# Mutational analysis of a minibinder against a GIY-YIG domain-containing protein

The target is a GIY-YIG domain-containing protein from Actinomycetes, or possibly one domain of it: MRLARWVIRAVIPVGLIGTYILHRGSSPVYVGRSDTDLRRRLLEHSARARGEYFSYDVHYTSEQAFEVECSLFHALRPALTNVLHPDRPNHLTSPCPFCLDTLGDVLGNRLRTPNL

The starting design is a 76-residue minibinder: DLEKILKKILKFFLRFYRASKRKGYNKEARLARRFIRFLRRLLNSKGNSPVTKLIVKFLLKVYKIFSKKYSFEKID

The two are predicted to dock like this:
Amino acid sequence: MRLARWVIRAVIPVGLIGTYILHRGSSPVYVGRSDTDLRRRLLEHSARARGEYFSYDVHYTSEQAFEVECSLFHALRPALTNVLHPDRPNHLTSPCPFCLDTLGDVLGNRLRTPNL
Amino acid sequence: DLEKILKKILKFFLRFYRASKRKGYNKEARLARRFIRFLRRLLNSKGNSPVTKLIVKFLLKVYKIFSKKYSFEKID
């Protein structure tokens, strides 16, 4: 969808938790989430011309949105302009499940035997 | 077919979880449980969206790394 005020207002109700991808041309350039108001977040990006198009999903909880945002960040990482890994929601104690630190702990440890 | 791929990955992490629990590997079991929960949510969503395809492509990469490194038939 075009990252335009009238499009965002037409398709996204206020007050939704969601994730989004911003695009320039056909290329993804940014991933993010809103824990409170996806519509407001996309309107801010539109006002600052941070992309030409967007895609989005709506989620029931911030934890679901965080995990989806993390999965997209890692899936798209080489092409993204994101400098920092997604921030964990304040009330959530579990970190990103897809980070190299998390995976490396598991991949490097007890089940790591080449010829089992 | 995204559903078939997700079910294959889910089956792997269920086995990984059970093997980790049997051996008392709590970090491994906790990570597997988070993956299982995430995969089940993706399966319950009816989206064939481009977003879901991107996530599945990433999860397939993770699955291939884990499946190349670990064999549960050898553990059992």
């Amino acid at each position: 969808m075009r990252l335009a005020r009238w499009v965002i207002r037409a398709v996204i109700p206020v007050g939704l938790i969601g994730t989004y991808i911003l695009h320039r041309g056909s290329s993804p350039v940014y991933v993010g989430r809103s824990d409170t108001d996806l519509r407001r977040r996309l309107l801010e990006h539109s006002a600052r011309a941070r992309g030409e198009y967007f895609s989005y999903d709506v989620h029931y909880t911030s934890e679901q949105a965080f995990e989806v945002e993390c999965s997209l960040f890692h899936a798209l990482r080489p092409a993204l302009t994101n400098v920092l890994h997604p921030d964990r929601p304040n009330h959530l104690t579990s970190p990103c499940p897809f980070c190299l630190d998390t995976l490396g702990d598991v991949l490097g440890n007890r089940l790591r035997t080449p010829n089992l | 077919d995204l559903e078939k791929i997700l079910k294959k990955i889910l089956k792997f992490f269920l086995r990984f979880y059970r093997a980790s629990k049997r051996k008392g590997y709590n970090k491994e079991a906790r990570l597997a449980r988070r993956f299982i929960r995430f995969l089940r949510r993706l399966l319950n969503s009816k989206g064939n969206s481009p977003v879901t395809k991107l996530i599945v492509k990433f999860l397939l990469k993770v699955y291939k790394i884990f499946s190349k490194k670990y064999s549960f038939e050898k553990i059992d």

The binder engages the target mainly through its second and third helices. The site includes a helical stretch of the target from Glu63 to Leu76, acidic at one end, and a hydrophobic patch formed by Pro97, Phe98, Leu103, Val106 and Leu107. All structures and binding outcomes here are computed rather than measured, with each outcome judged from a predicted interface. Each mutant is made from the running best, initially the starting design, and compared with it.

## 1. Glu28→Tyr

Glu28→Tyr is predicted to leave binding about the same. The glutamate, in binder helix 2, rests against target Val106, whereas the tyrosine meets target Thr102 and Leu111. One set of packing contacts appears to replace another, and the starting design remains the running best.

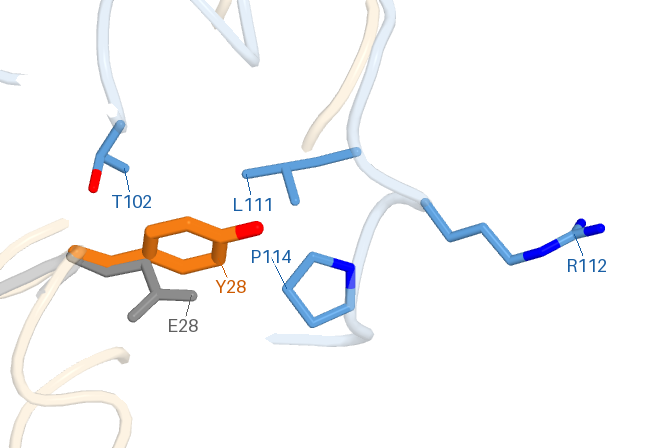
Glu28→Tyr near target Thr102 and Leu111, with the old binder overlaid on the new pose, the old side chain gray, the new one orange and target residues blue. The close-ups each come from a single predicted structure, whose polar contacts are dashed; the text counts only contacts that most of the models share.

## 2. Ile55→Thr

Ile55→Thr is predicted to strengthen binding greatly. In binder helix 3, isoleucine lies against target Ser71 and Leu72, while the smaller threonine hydrogen-bonds to that serine. Elsewhere, binder Arg41 gains a salt bridge to target Glu63, and binder Ser49 a hydrogen bond to target Asp57. A small polar residue may suit the serine and let the wider interface settle better. This mutant becomes the running best.

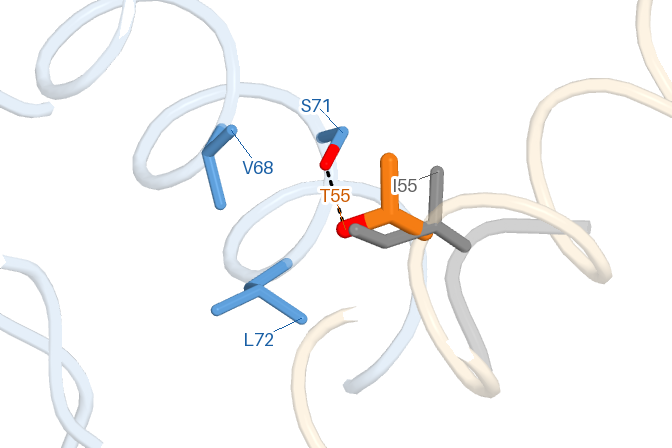
Ile55→Thr beside target Val68, Ser71 and Leu72.

## 3. Tyr25→Met/Leu42→Tyr

Together, Tyr25→Met/Leu42→Tyr are predicted to weaken binding sharply. Binder loop residue 25 loses its faint contact with target Thr113, and residue 42 in helix 2 grazes target Val68 instead of Gln64. These marginal contacts do not explain so large a loss, and neither mutation is tested alone. Both are discarded.

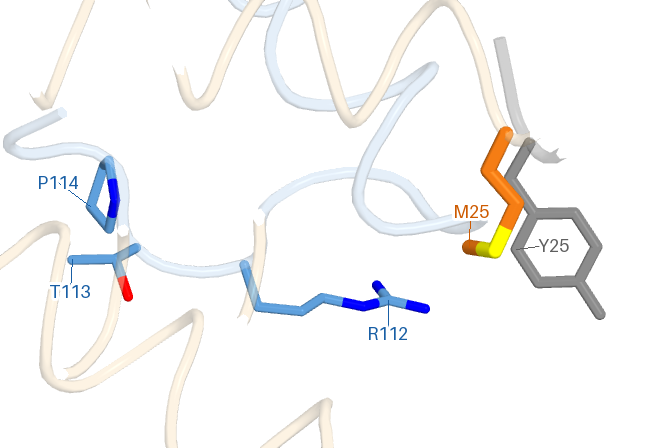
Tyr25→Met near target Arg112, Thr113 and Pro114.

## 4. Glu28→Gln

With Glu28→Gln, predicted binding is essentially unchanged. The neutral amide gives up a salt bridge to target Arg110 and lies against target Val106 instead. The negative charge therefore seems dispensable here, but the mutation offers no advantage and is not kept.

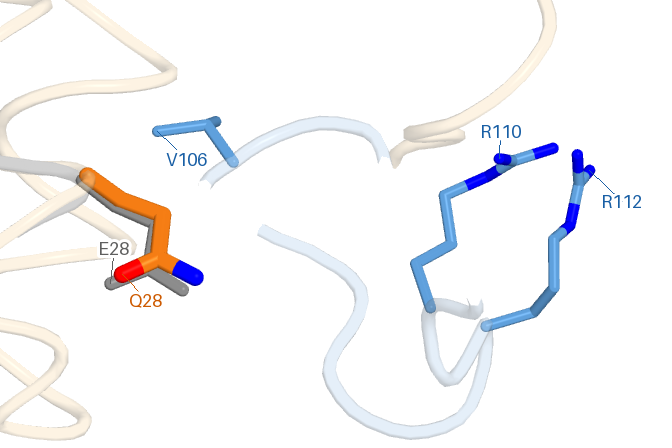
Glu28→Gln with target Val106, Arg110 and Arg112.

## 5. Phe58→His

Phe58→His is predicted to strengthen binding. The phenylalanine, in binder helix 3, sits among target Ser71, His74, Ala75 and Phe98. Histidine keeps most of this packing and hydrogen-bonds to both the side chain and backbone of target Ser71, while binder Thr55 loses its own bond to that residue. A compact ring with polar nitrogens plausibly suits this partly polar surface. His58 joins Thr55 in the running best.

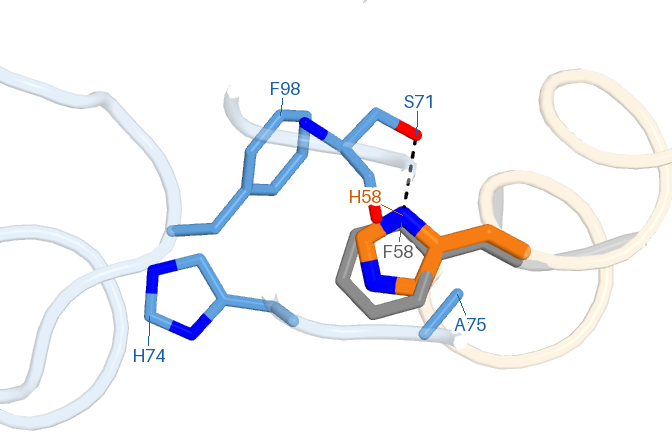
Phe58→His among target Ser71, His74, Ala75 and Phe98.

## 6. Ala19→Tyr

Ala19→Tyr makes no clear difference to predicted binding. Neither side chain holds a consistent contact with the target from this position in binder helix 1, so the added ring apparently finds nothing to engage. Alanine stays.

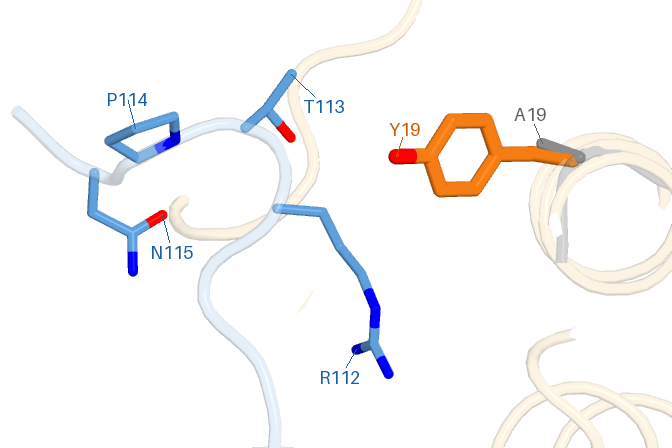
Ala19→Tyr and the target loop from Arg112 to Asn115.

## 7. Leu54→Ile

Predicted binding holds steady with Leu54→Ile. In binder helix 3, leucine contacts target Leu76, and isoleucine reaches both Leu76 and Leu72. Binder His58 meanwhile loses its bond to the backbone of target Ser71. Either aliphatic shape seems acceptable beside these leucines, and the running best is unchanged.

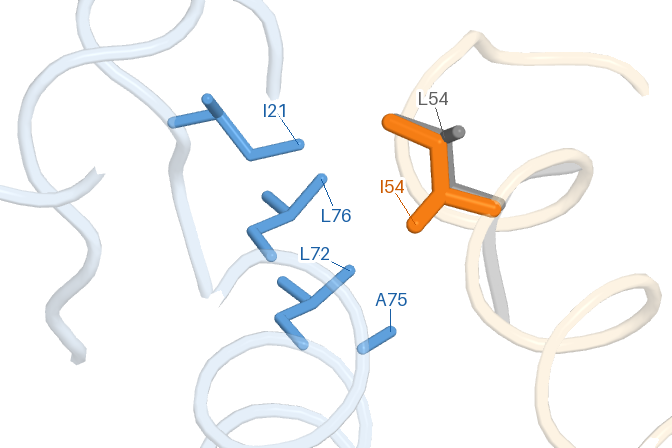
Leu54→Ile near target Ile21, Leu72, Ala75 and Leu76.

## 8. Val51→Asn

Val51→Asn is predicted to weaken binding substantially. Near the start of binder helix 3, valine nestles against target strand residues Ile21, Ser55, Tyr56 and Asp57. Asparagine replaces that packing with hydrogen bonds to target Ser55 and Asp57. These probably fail to repay the lost hydrophobic contact and the cost of removing water from an amide. Valine is retained.

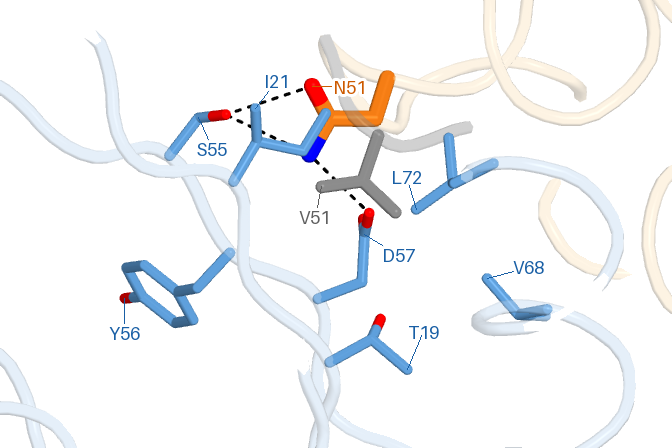
Val51→Asn with target Ile21, Ser55, Tyr56 and Asp57.

## 9. Arg41→Asn

Arg41→Asn leaves predicted binding at about the same level. From binder helix 2, arginine hydrogen-bonds to target Thr61, pairs with Glu63 and leans on Gln64. The shorter asparagine engages only target Gln64, through packing and a hydrogen bond. The salt bridge thus appears replaceable, though the mutation is not carried forward.

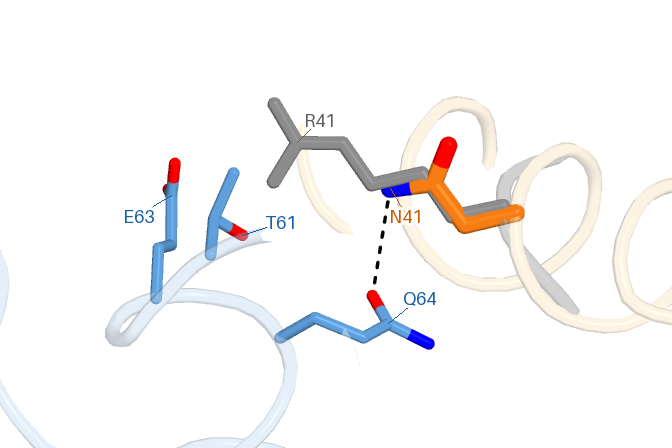
Arg41→Asn beside target Thr61, Glu63 and Gln64.

## 10. Phe35→Asn

Phe35→Asn is predicted to weaken binding severely. The phenylalanine projects from binder helix 2 onto target Phe98 and Leu103. The mutant cannot be placed reliably on the target, so its contacts are unknown. A small polar amide is probably a poor substitute for a ring covering this hydrophobic patch, and Phe35 stays.

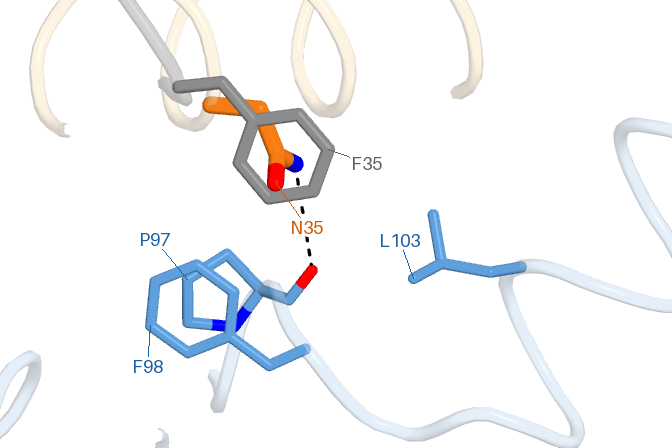
Phe35→Asn with target Pro97, Phe98 and Leu103.

## 11. Val51→Pro

For Val51→Pro, the prediction is much weaker binding. Proline still meets target Ile21, Ser55 and Tyr56 but exchanges Asp57 for Leu72, and neighboring binder Pro50 loses contact with target Ser55. Nonpolar character alone seems insufficient: valine's branched shape may matter, or consecutive prolines may constrain the start of the helix. The mutation is dropped.

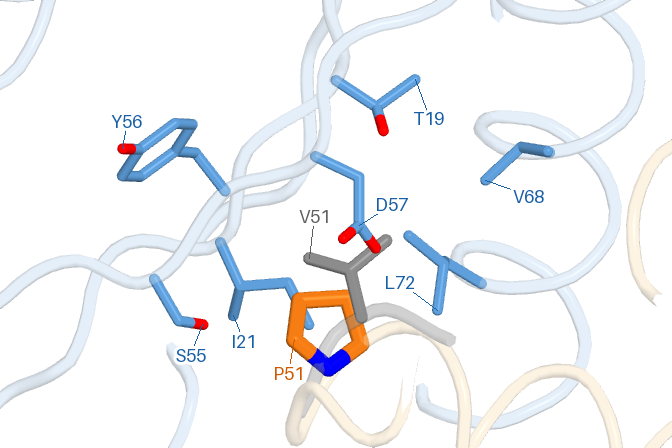
Val51→Pro near target Ile21, Ser55, Tyr56, Asp57 and Leu72.

## 12. Glu28→Asn

Glu28→Asn is predicted to weaken binding. In the current running best, the glutamate contacts target Val106, hydrogen-bonds to Asn109 and forms a salt bridge with Arg112. Asparagine only brushes target Val106, Asn109 and Leu111. Since earlier designs tolerate glutamine and tyrosine here, lost reach is a likelier cause than lost charge. Glu28 remains.

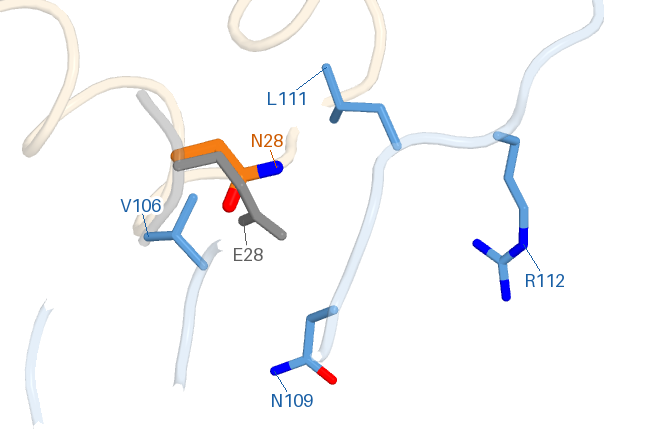
Glu28→Asn with target Val106, Asn109, Leu111 and Arg112.

## 13. Phe66→Leu

Binding is predicted to weaken with Phe66→Leu. Late in binder helix 3, the phenylalanine spans target Leu103, Val106 and Leu107, of which leucine reaches only Leu107. Binder Ile65 also loses its contact with target Leu107. The smaller side chain apparently covers too little of the hydrophobic surface and is not adopted.

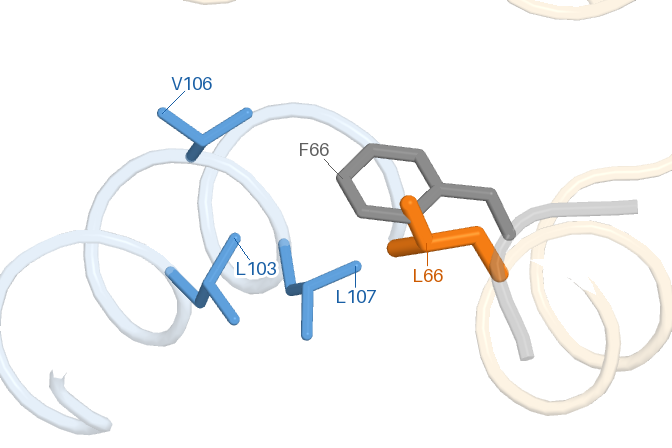
Phe66→Leu beside target Leu103, Val106 and Leu107.

## 14. His58→Tyr

His58→Tyr is predicted to weaken binding greatly. Tyrosine contacts the same target residues as the original phenylalanine and lacks histidine's hydrogen bonds to target Ser71, although binder Thr55 regains its bond there. The larger ring, with its hydroxyl at the far end, probably cannot present a polar group where histidine does. Histidine is kept.

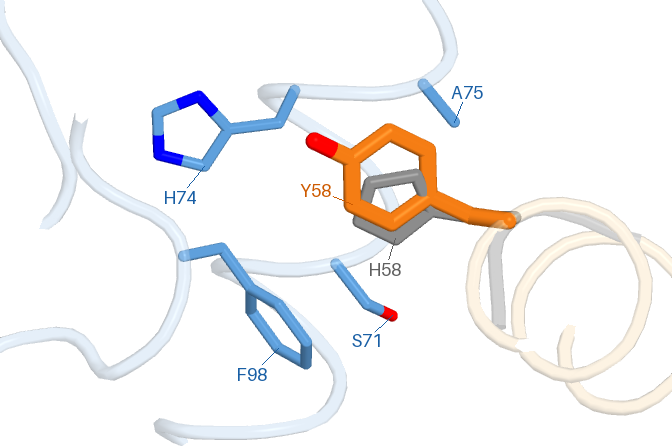
His58→Tyr among target Ser71, His74, Ala75 and Phe98.

## 15. Ala19→Ile

Ala19→Ile has little effect on predicted binding. Alanine has no consistent target partner in this design, and isoleucine merely skims target Pro114. As with tyrosine, extra bulk at this position seems to add nothing useful, so the running best stands.

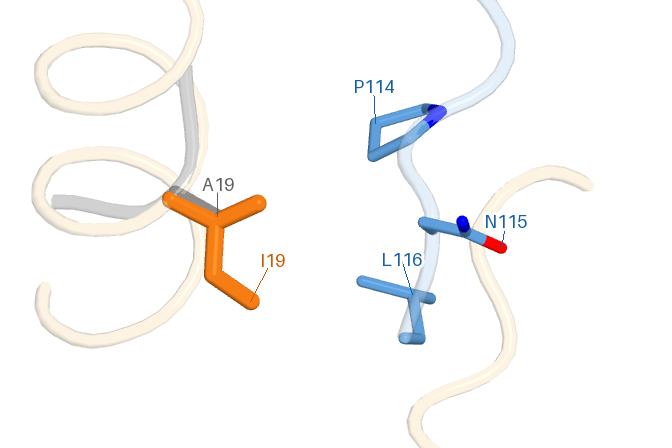
Ala19→Ile near target Pro114, Asn115 and Leu116.

## 16. Thr55→Gln/Phe66→Tyr

The double mutant Thr55→Gln/Phe66→Tyr is predicted to weaken binding markedly. Threonine makes only light contact here, whereas glutamine hydrogen-bonds to target Ser71 and presses against Leu72 and Ala75. Binder Tyr66 keeps target Leu103 and Leu107 but loses Val106, and the whole binder shifts. Added length at 55 or a hydroxyl at the hydrophobic patch could be responsible, but the effects cannot be separated. Neither mutation is kept.

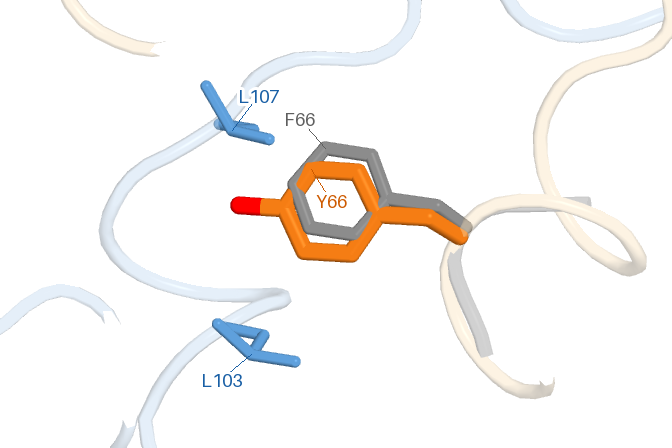
Phe66→Tyr with target Leu103 and Leu107, the old binder overlaid on the new pose.

## 17. Arg34→Ile/His58→Glu

A large weakening of binding is predicted for Arg34→Ile/His58→Glu. In binder helix 2, arginine forms a salt bridge with target Glu67 and a hydrogen bond to the Pro95 backbone, while isoleucine only rests against target Glu67 and Pro97. Binder Glu58 keeps histidine's packing partners but not its bonds to target Ser71. Both mutations remove polar interactions, so either may contribute, and both are discarded.

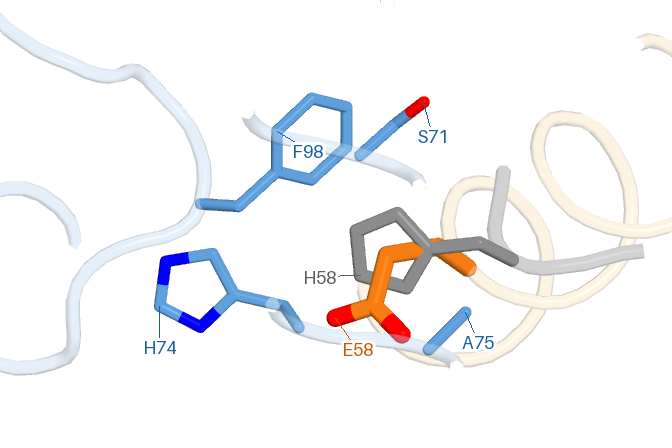
His58→Glu with target Ser71, His74, Ala75 and Phe98.

## 18. Arg41→Tyr/Tyr70→Phe

Together, Arg41→Tyr/Tyr70→Phe are predicted to strengthen binding. Binder Tyr41 gives up arginine's links to target Thr61 and Glu63, lies against His59, Tyr60 and Gln64, and hydrogen-bonds to His59. In the binder loop after helix 3, Phe70 loses the hydrogen bond to the target Val106 backbone but adds target Leu116 to its contact with Pro114. Broader packing may outweigh the lost polar interactions, though neither mutation can be credited alone. Both enter the running best.

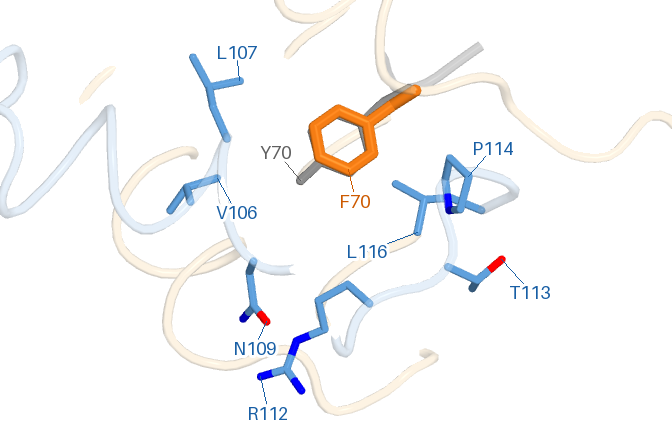
Tyr70→Phe near target Val106, Pro114 and Leu116.

## 19. Leu54→Ile

On this updated design, Leu54→Ile is again predicted to leave binding much the same. Isoleucine adds target Leu72 to the existing contact with Leu76, while binder His58 loses its bond to the target Ser71 backbone. The changes may offset each other, and leucine stays.

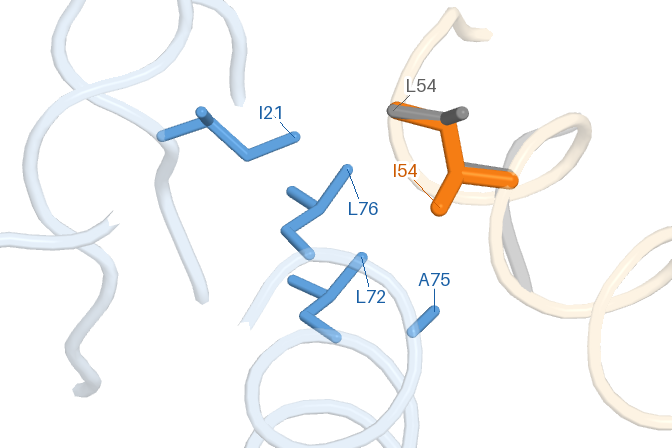
Leu54→Ile beside target Ile21, Leu72, Ala75 and Leu76.

## The best design and what the target favors

The overall best design carries Arg41→Tyr/Ile55→Thr/Phe58→His/Tyr70→Phe. It has a confidently modelled interface and is predicted to bind far more strongly than the starting design.

Its sequence is: DLEKILKKILKFFLRFYRASKRKGYNKEARLARRFIRFLRYLLNSKGNSPVTKLTVKHLLKVYKIFSKKFSFEKID

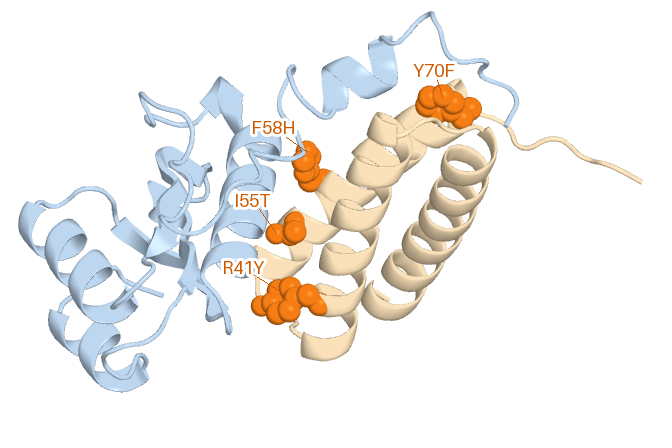
The final complex, with the target pale blue, the binder pale orange and the side chains that differ from the start as orange spheres.

The predictions favor broad hydrophobic cover of the target patch from Pro97 to Leu107, supplied by binder Phe35 and Phe66 alongside Leu31 and Ile65. Against the target strands they favor a compact, branched, nonpolar valine at binder position 51. Near target Ser71 the preference is more polar, with a small threonine at binder position 55 and a histidine at 58 that both packs and hydrogen-bonds.

At the edges, binder Tyr41 and Phe70 are favored as a pair, the first beside target His59 and Tyr60 and the second beside target Pro114 and Leu116. Binder Arg34 and Arg37 complement target Glu67 and Glu63, although their individual contributions are untested. Binder position 28 seems to need reach more than charge, while positions 19 and 54 tolerate the replacements tried.

The predictions argue against smaller side chains at binder positions 28, 35 and 66, asparagine or proline at 51, and tyrosine at 58. They favor a new hydrogen bond when it fits within the surrounding packing, as with His58, and disfavor one that displaces a close hydrophobic fit, as with Asn51.